Designing a nanobody against the NIP7 PUA domain

The target is the PUA domain of the 60S ribosome subunit biogenesis protein NIP7 homolog from Dictyostelium discoideum.

Target sequence: KYKVWVKPSSEMSWMYGNNLLKAGLGRITEDTPANQGVVLFSMNDVPIGFGVTSKSTHECRKLDPQALVVYHYGDVG

Starting nanobody (VHH): QLQLVESGGGLVQAGGSMRLSCAASRNDALSNAGWHRQAPGKQRELVAKIIGDKTSYADSVKGRFTISRDNTKNTVYLQMNSLKVEDTAVYYCAAVDSSDWKLYWGQGTQVTVSS

Predicted complex (target, then binder):
Amino acid sequence: KYKVWVKPSSEMSWMYGNNLLKAGLGRITEDTPANQGVVLFSMNDVPIGFGVTSKSTHECRKLDPQALVVYHYGDVG
Amino acid sequence: QLQLVESGGGLVQAGGSMRLSCAASRNDALSNAGWHRQAPGKQRELVAKIIGDKTSYADSVKGRFTISRDNTKNTVYLQMNSLKVEDTAVYYCAAVDSSDWKLYWGQGTQVTVSS
């Protein structure tokens, strides 16, 4: 139900096990809570992993680019 | 349904040590697990995670806390050394079960560090 889309520039970082920063956040489902399990997708809707949100959808809008938004809990690589 | 049960929290003096345990109700459920904490008036934050064989830590706990997994006991541990008052929080175990890719949380265990 809750989804996060990762910008192409951050896909390899995610696949190496790094957490997702605001700069790599492409899209996020409306009203996603913090501390929520999410499935991560490429911008082409290909699933690339699973994570736990650090910030809600609302909070993500005003974060600086280096702020952490999703903790890496698994990938497909 | 996976169940996670934390134990080991309590009151400890600053500078002391404590080990938290998170037991899973099923084998092989803790391949992707972590500890988060929530201090009063603050947002929950990741403390440590173990994803497969890779561990990582929040900067505030590096060198003091160690996450580990014992697959024979279906348990993930957080060894906390050199505790500080600012480590006072409710600590939650989290795991993503690879069989269903759902996130599970434990009930939380209180850790209180007194000066």

The site lies mostly on target strands, at N35 to V38, F50 to V52 and Y71 to Y73, with neighboring loops and the helix residue E59. The nanobody meets it with both CDR and framework residues. Numbering runs sequentially along each chain, not by an antibody scheme. All structures and binding changes here are computed, and none has been checked by experiment.

1. Problem: The starting design is the first incumbent, the best design so far. Its CDR2 residue K54 hydrogen-bonds to the backbone of target Y16. What does K54F do? Solution: Computed binding goes down. F54 finds no lasting partner, and new packing of binder K49 against target H72 apparently fails to repay the lost bond.

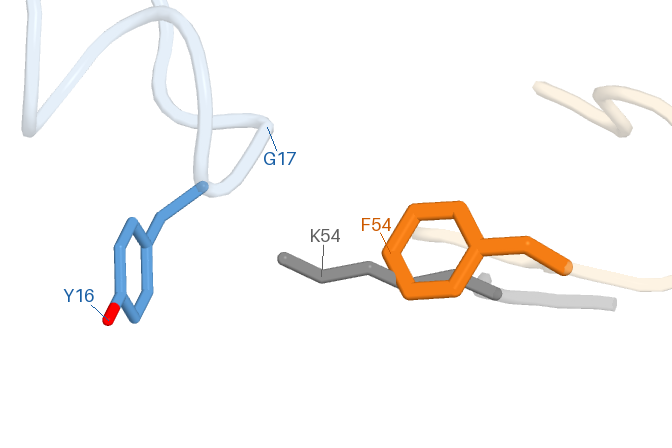
K54F beside target Y16 and G17, with the old side chain gray, the new one orange and target residues blue. Here and below, any dashes link polar atoms that lie close in one sampled model; a bond that most other predictions lack is treated as absent in the text.

2. Problem: In CDR2, K49 hydrogen-bonds to the backbone of target H72. How does K49G fare? Solution: Computed binding falls sharply, and the mutant cannot be placed reliably on the target. Glycine has no side chain to reach that backbone, which may remove an anchor.

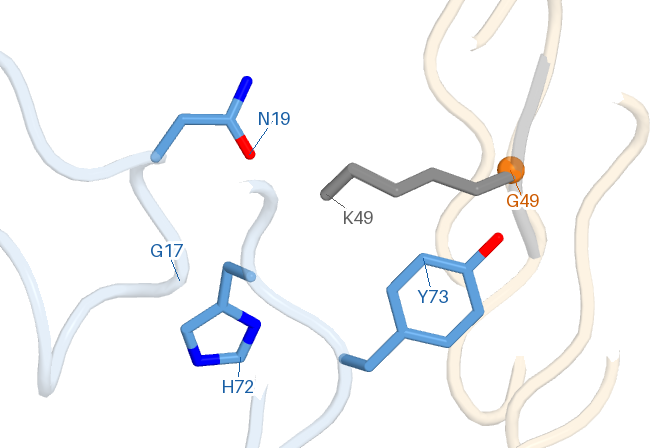
K49G laid onto the incumbent's pose, with target G17, N19, H72 and Y73.

3. Problem: G34 in CDR1 grazes target Y73. What follows from G34I? Solution: Computed binding goes far down. No dependable complex emerges, possibly because a branched side chain needs room that glycine leaves for the target.

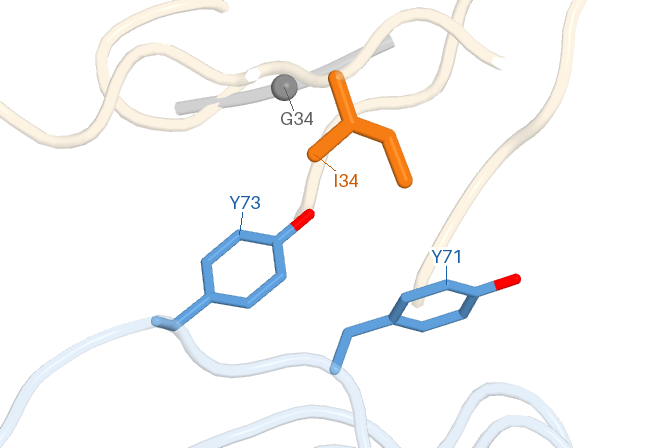
G34I with target Y71 and Y73.

4. Problem: N32, also in CDR1, lightly touches target Y73. What is the effect of N32L? Solution: Computed binding holds level, so the incumbent stays. Leucine makes the same faint contact and seems to add little. Elsewhere, binder W105 gains packing on target V52, while binder K54 loses its bond to target Y16.

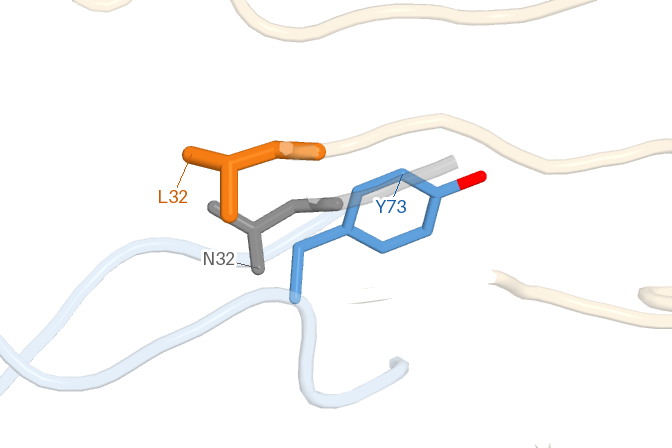
N32L beside target Y73.

5. Problem: W101 in CDR3 rests against target F50. What happens with W101P? Solution: Computed binding is about the same, and the mutation is set aside. Proline also packs against F50, suggesting that this contact does not need a large ring.

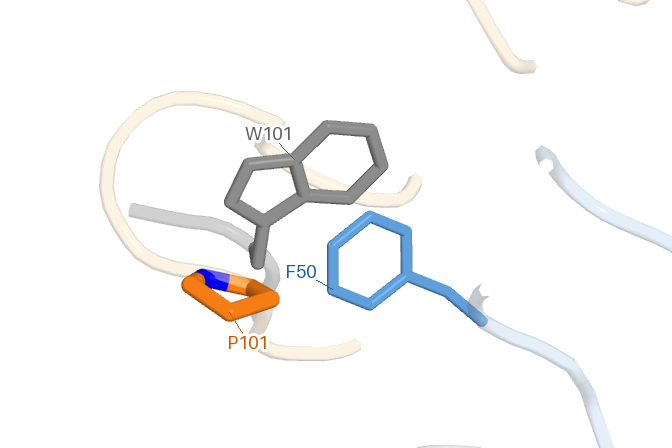
W101P with target F50.

6. Problem: V96 in CDR3 packs against target F50 and Y73. How does V96Y compare? Solution: Computed binding goes up, making this mutant the incumbent. Tyrosine keeps both contacts, adds target G37 and G51, and hydrogen-bonds to the backbone of target V38 and G51. Its ring probably fills space over the glycines that valine cannot reach. Binder Q43 and W105 gain packing on target K55 and V52, respectively. Binder K54 loses its bond to target Y16, and binder L103 its packing on target Q36 and F50.

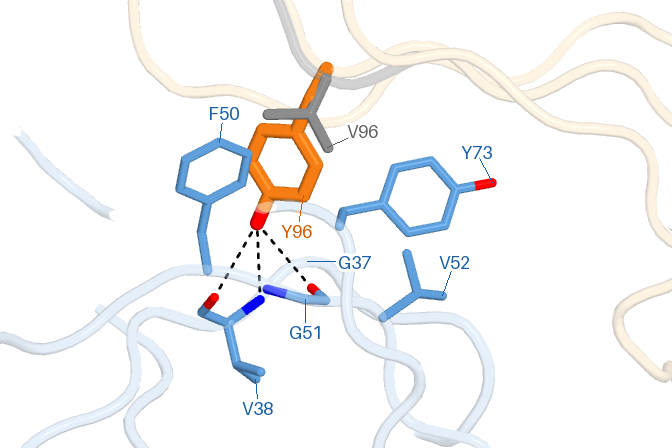
V96Y among target G37, V38, F50, G51, V52 and Y73.

7. Problem: With Y96 in place, binder N32 lies against target F50. What does N32Y do? Solution: Computed binding rises, and the incumbent becomes N32Y+V96Y. Tyrosine has the same partner, so the contacts alone do not explain the gain. An aromatic face may suit the nonpolar F50 ring better than a small amide does.

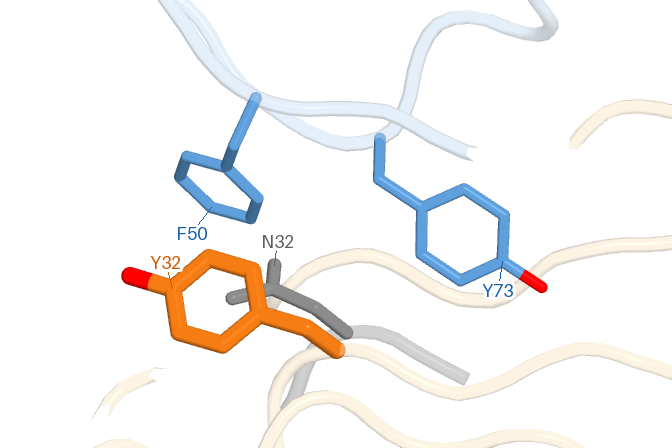
N32Y with target F50 and Y73.

8. Problem: Binder Y96 packs against target F50, G51 and Y73 and bonds to the backbone of V38 and G51. What comes of Y96E? Solution: Computed binding drops steeply. Glutamate keeps only the F50 contact, and its charge is probably costly to bury there. Binder Y32 loses target F50, although binder W101 picks up target V39 and binder L103 regains F50.

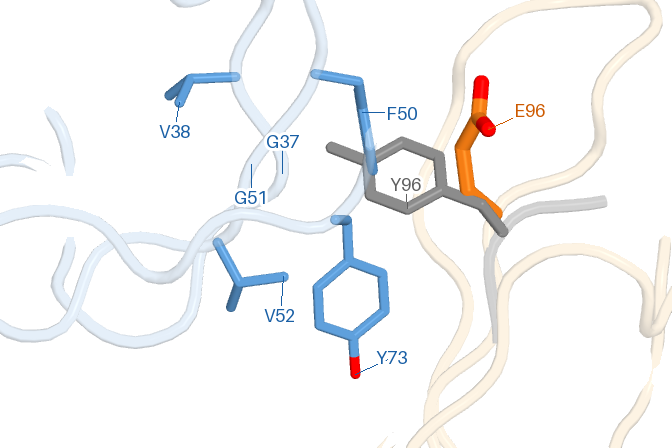
Y96E among target G37, V38, F50, G51, V52 and Y73.

9. Problem: L103 in CDR3 sits against target G37 and V52. How does L103A fare? Solution: There is a large fall in computed binding. Alanine only brushes those residues, so leucine's length likely supplies important hydrophobic packing.

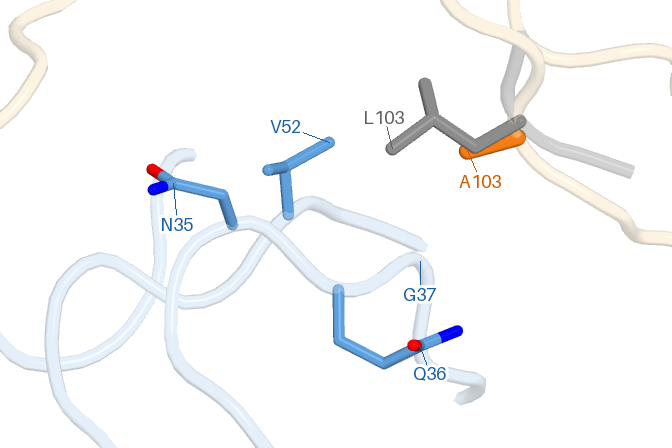
L103A with target N35, Q36, G37 and V52.

10. Problem: Binder Y96 contacts target V38, F50, G51 and Y73. What is the result of Y96P? Solution: Computed binding goes far down, with no trustworthy bound arrangement. Proline removes the aromatic ring and restricts the backbone, which may also distort CDR3.

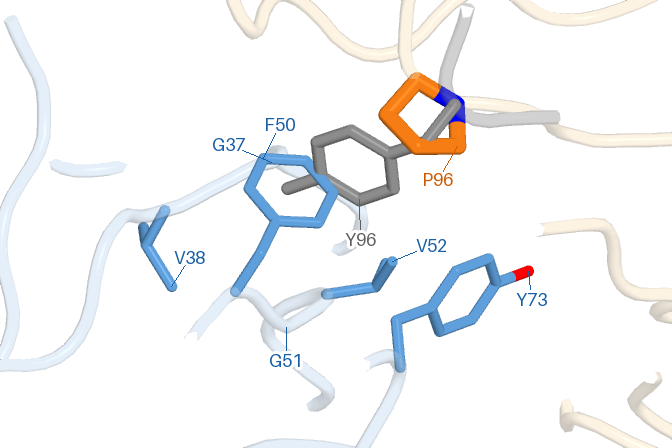
Y96P among target G37, V38, F50, G51, V52 and Y73.

11. Problem: Binder Y32 leans on target F50. What happens with Y32W? Solution: Computed binding hardly moves, and Y32 stays. Tryptophan reaches target Y73 as well as F50, but either aromatic side chain appears sufficient.

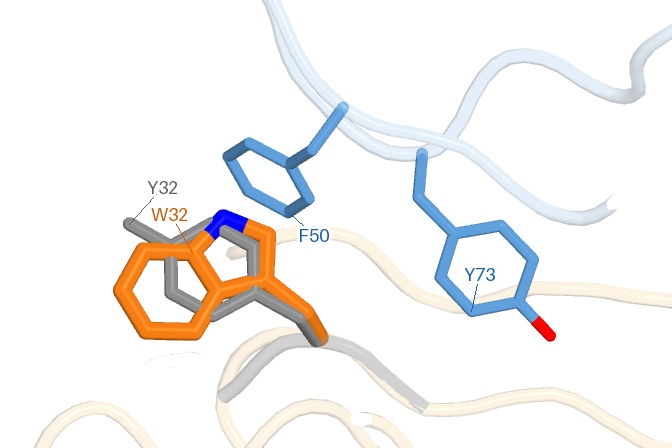
Y32W with target F50 and Y73.

12. Problem: Binder K49 bonds to the backbone of target H72. What does K49S do? Solution: Computed binding plunges, and the mutant's placement is uncertain. Serine can form hydrogen bonds but is probably too short to make this one, consistent with the glycine result.

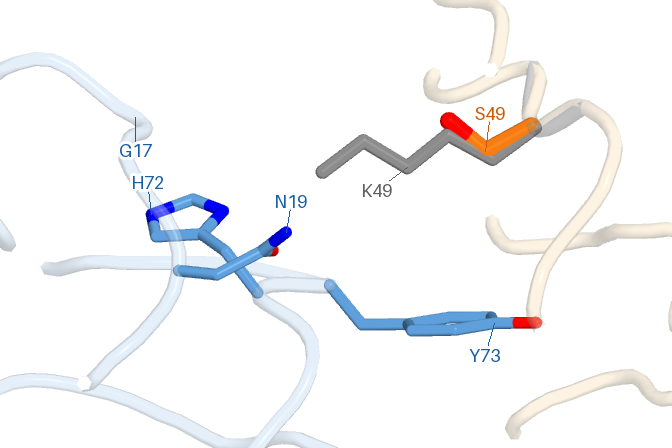
K49S laid onto the incumbent's pose, with target G17, N19, H72 and Y73.

13. Problem: I51 in CDR2 packs against target Y73. How does I51V compare? Solution: Computed binding is essentially unchanged, and I51 is retained. The shorter valine only skims Y73, so this packing seems to contribute little.

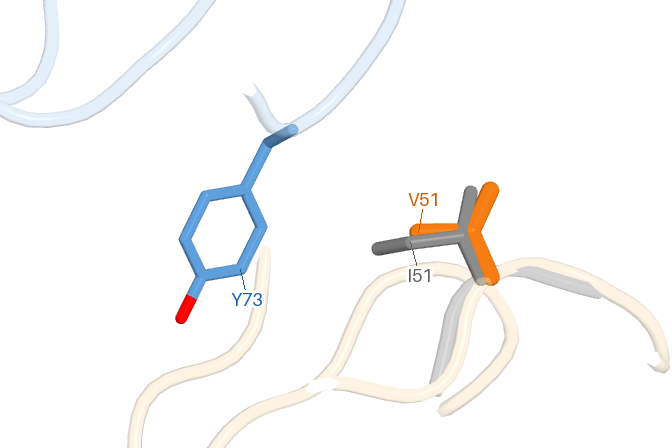
I51V beside target Y73.

14. Problem: Binder W101 contacts target F50. What follows from W101M? Solution: Computed binding stays level, leaving the incumbent in place. Methionine's flexible, nonpolar chain lies against F50 and apparently serves as well as the indole.

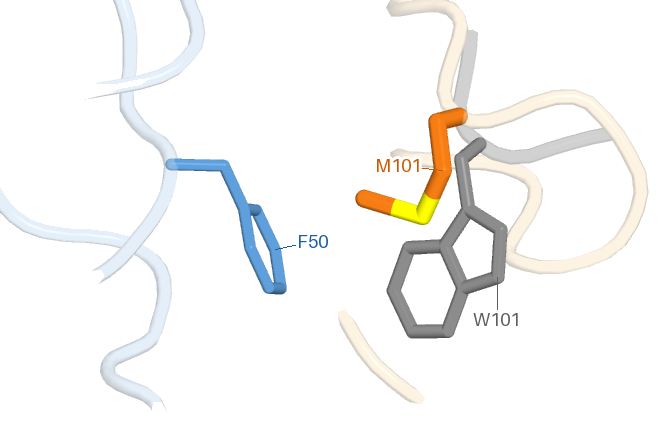
W101M with target F50.

15. Problem: Binder Y96 bonds to the backbone of target V38 and G51 while packing against F50, G51 and Y73. What is the effect of Y96F? Solution: Computed binding is about the same, so Y96 remains. Phenylalanine lacks the hydroxyl and both bonds, yet packs against target G37, F50, G51, V52 and Y73. The ring therefore seems to provide most of the advantage over valine.

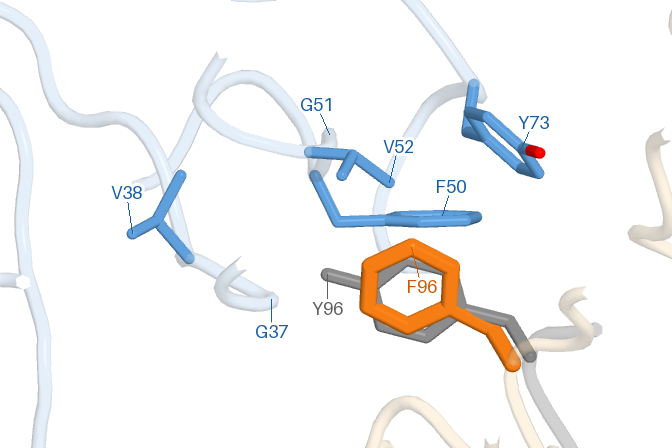
Y96F among target G37, V38, F50, G51, V52 and Y73.

16. Problem: Binder W101 has target F50 as its packing partner. How does W101F fare? Solution: Computed binding shows no real change, and W101 stays. Phenylalanine preserves the contact, as proline and methionine do, suggesting that varied nonpolar shapes fit here.

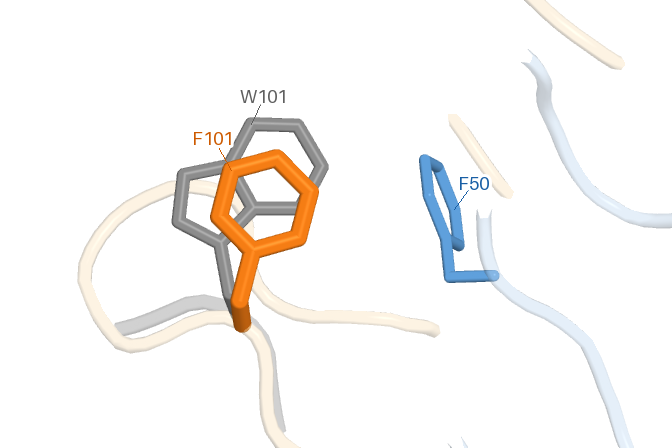
W101F with target F50.

17. Problem: Binder Y32 packs against target F50. What comes of Y32V? Solution: Computed binding goes down. Valine touches target F50 and Y73, and binder L46 also gains packing on Y73, so the contacts do not account for the loss. A small branched side chain may cover F50 less well than a broad ring.

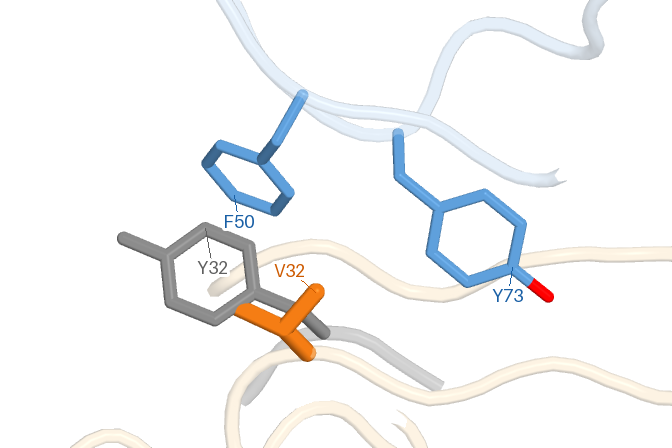
Y32V with target F50 and Y73.

18. Problem: Binder G34 makes glancing contact with target Y73. What does G34F do? Solution: Computed binding falls a long way. Binder F34 and L103 now pack against Y73, and binder K49 gains hydrogen bonds to target H72 and the Y73 backbone. However, binder Q43 and L46 lose their bonds to target E59 and Y71, respectively, and binder I51 loses its packing on Y73. Added bulk probably shifts the interface, which would also fit the isoleucine result.

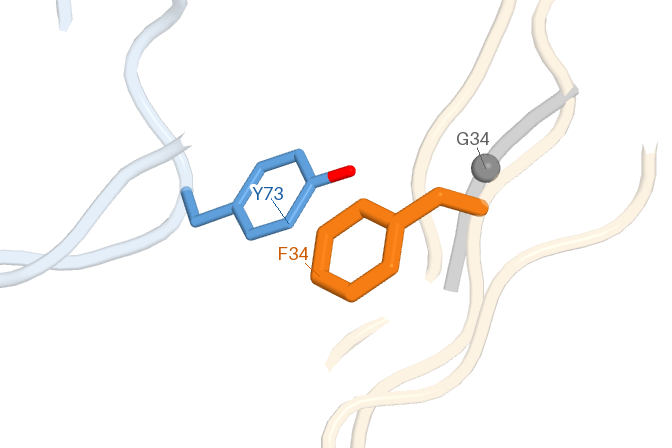
G34F beside target Y73.

The best design overall is N32Y+V96Y. Its computed binding is far above that of the start, and its interface is predicted with confidence.

Final nanobody: QLQLVESGGGLVQAGGSMRLSCAASRNDALSYAGWHRQAPGKQRELVAKIIGDKTSYADSVKGRFTISRDNTKNTVYLQMNSLKVEDTAVYYCAAYDSSDWKLYWGQGTQVTVSS

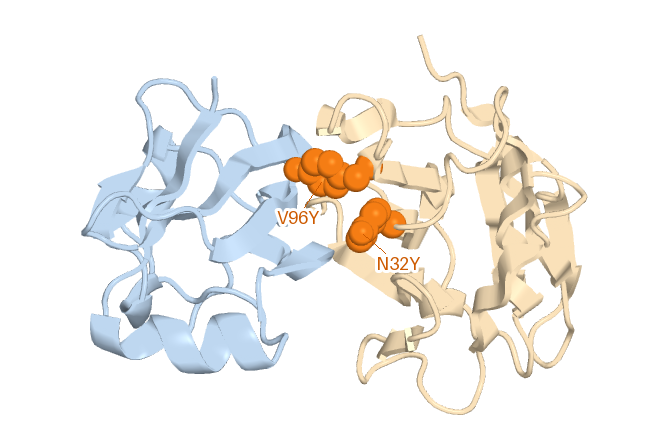
The final complex, with the target pale blue, the binder pale orange and the side chains changed by N32Y+V96Y as orange spheres.

The predictions favor aromatic side chains at two binder positions around target F50: tyrosine or phenylalanine at 96, reaching target G51 and Y73, and tyrosine or tryptophan at 32. They also favor keeping leucine at 103 against target G37 and V52, lysine at 49 to reach the target H72 backbone, and glycine at 34. Binder position 101 accepts several nonpolar side chains, and 51 tolerates valine.

The modeled framework adds hydrogen bonds from binder H36, Q43, L46 and W105 to target Y73, E59, Y71 and N35, respectively, though no mutant tests those positions. For predicted binding, the things to avoid in the binder are bulk at 34, short side chains at 49 or 103, glutamate or proline at 96, valine at 32 and phenylalanine at 54.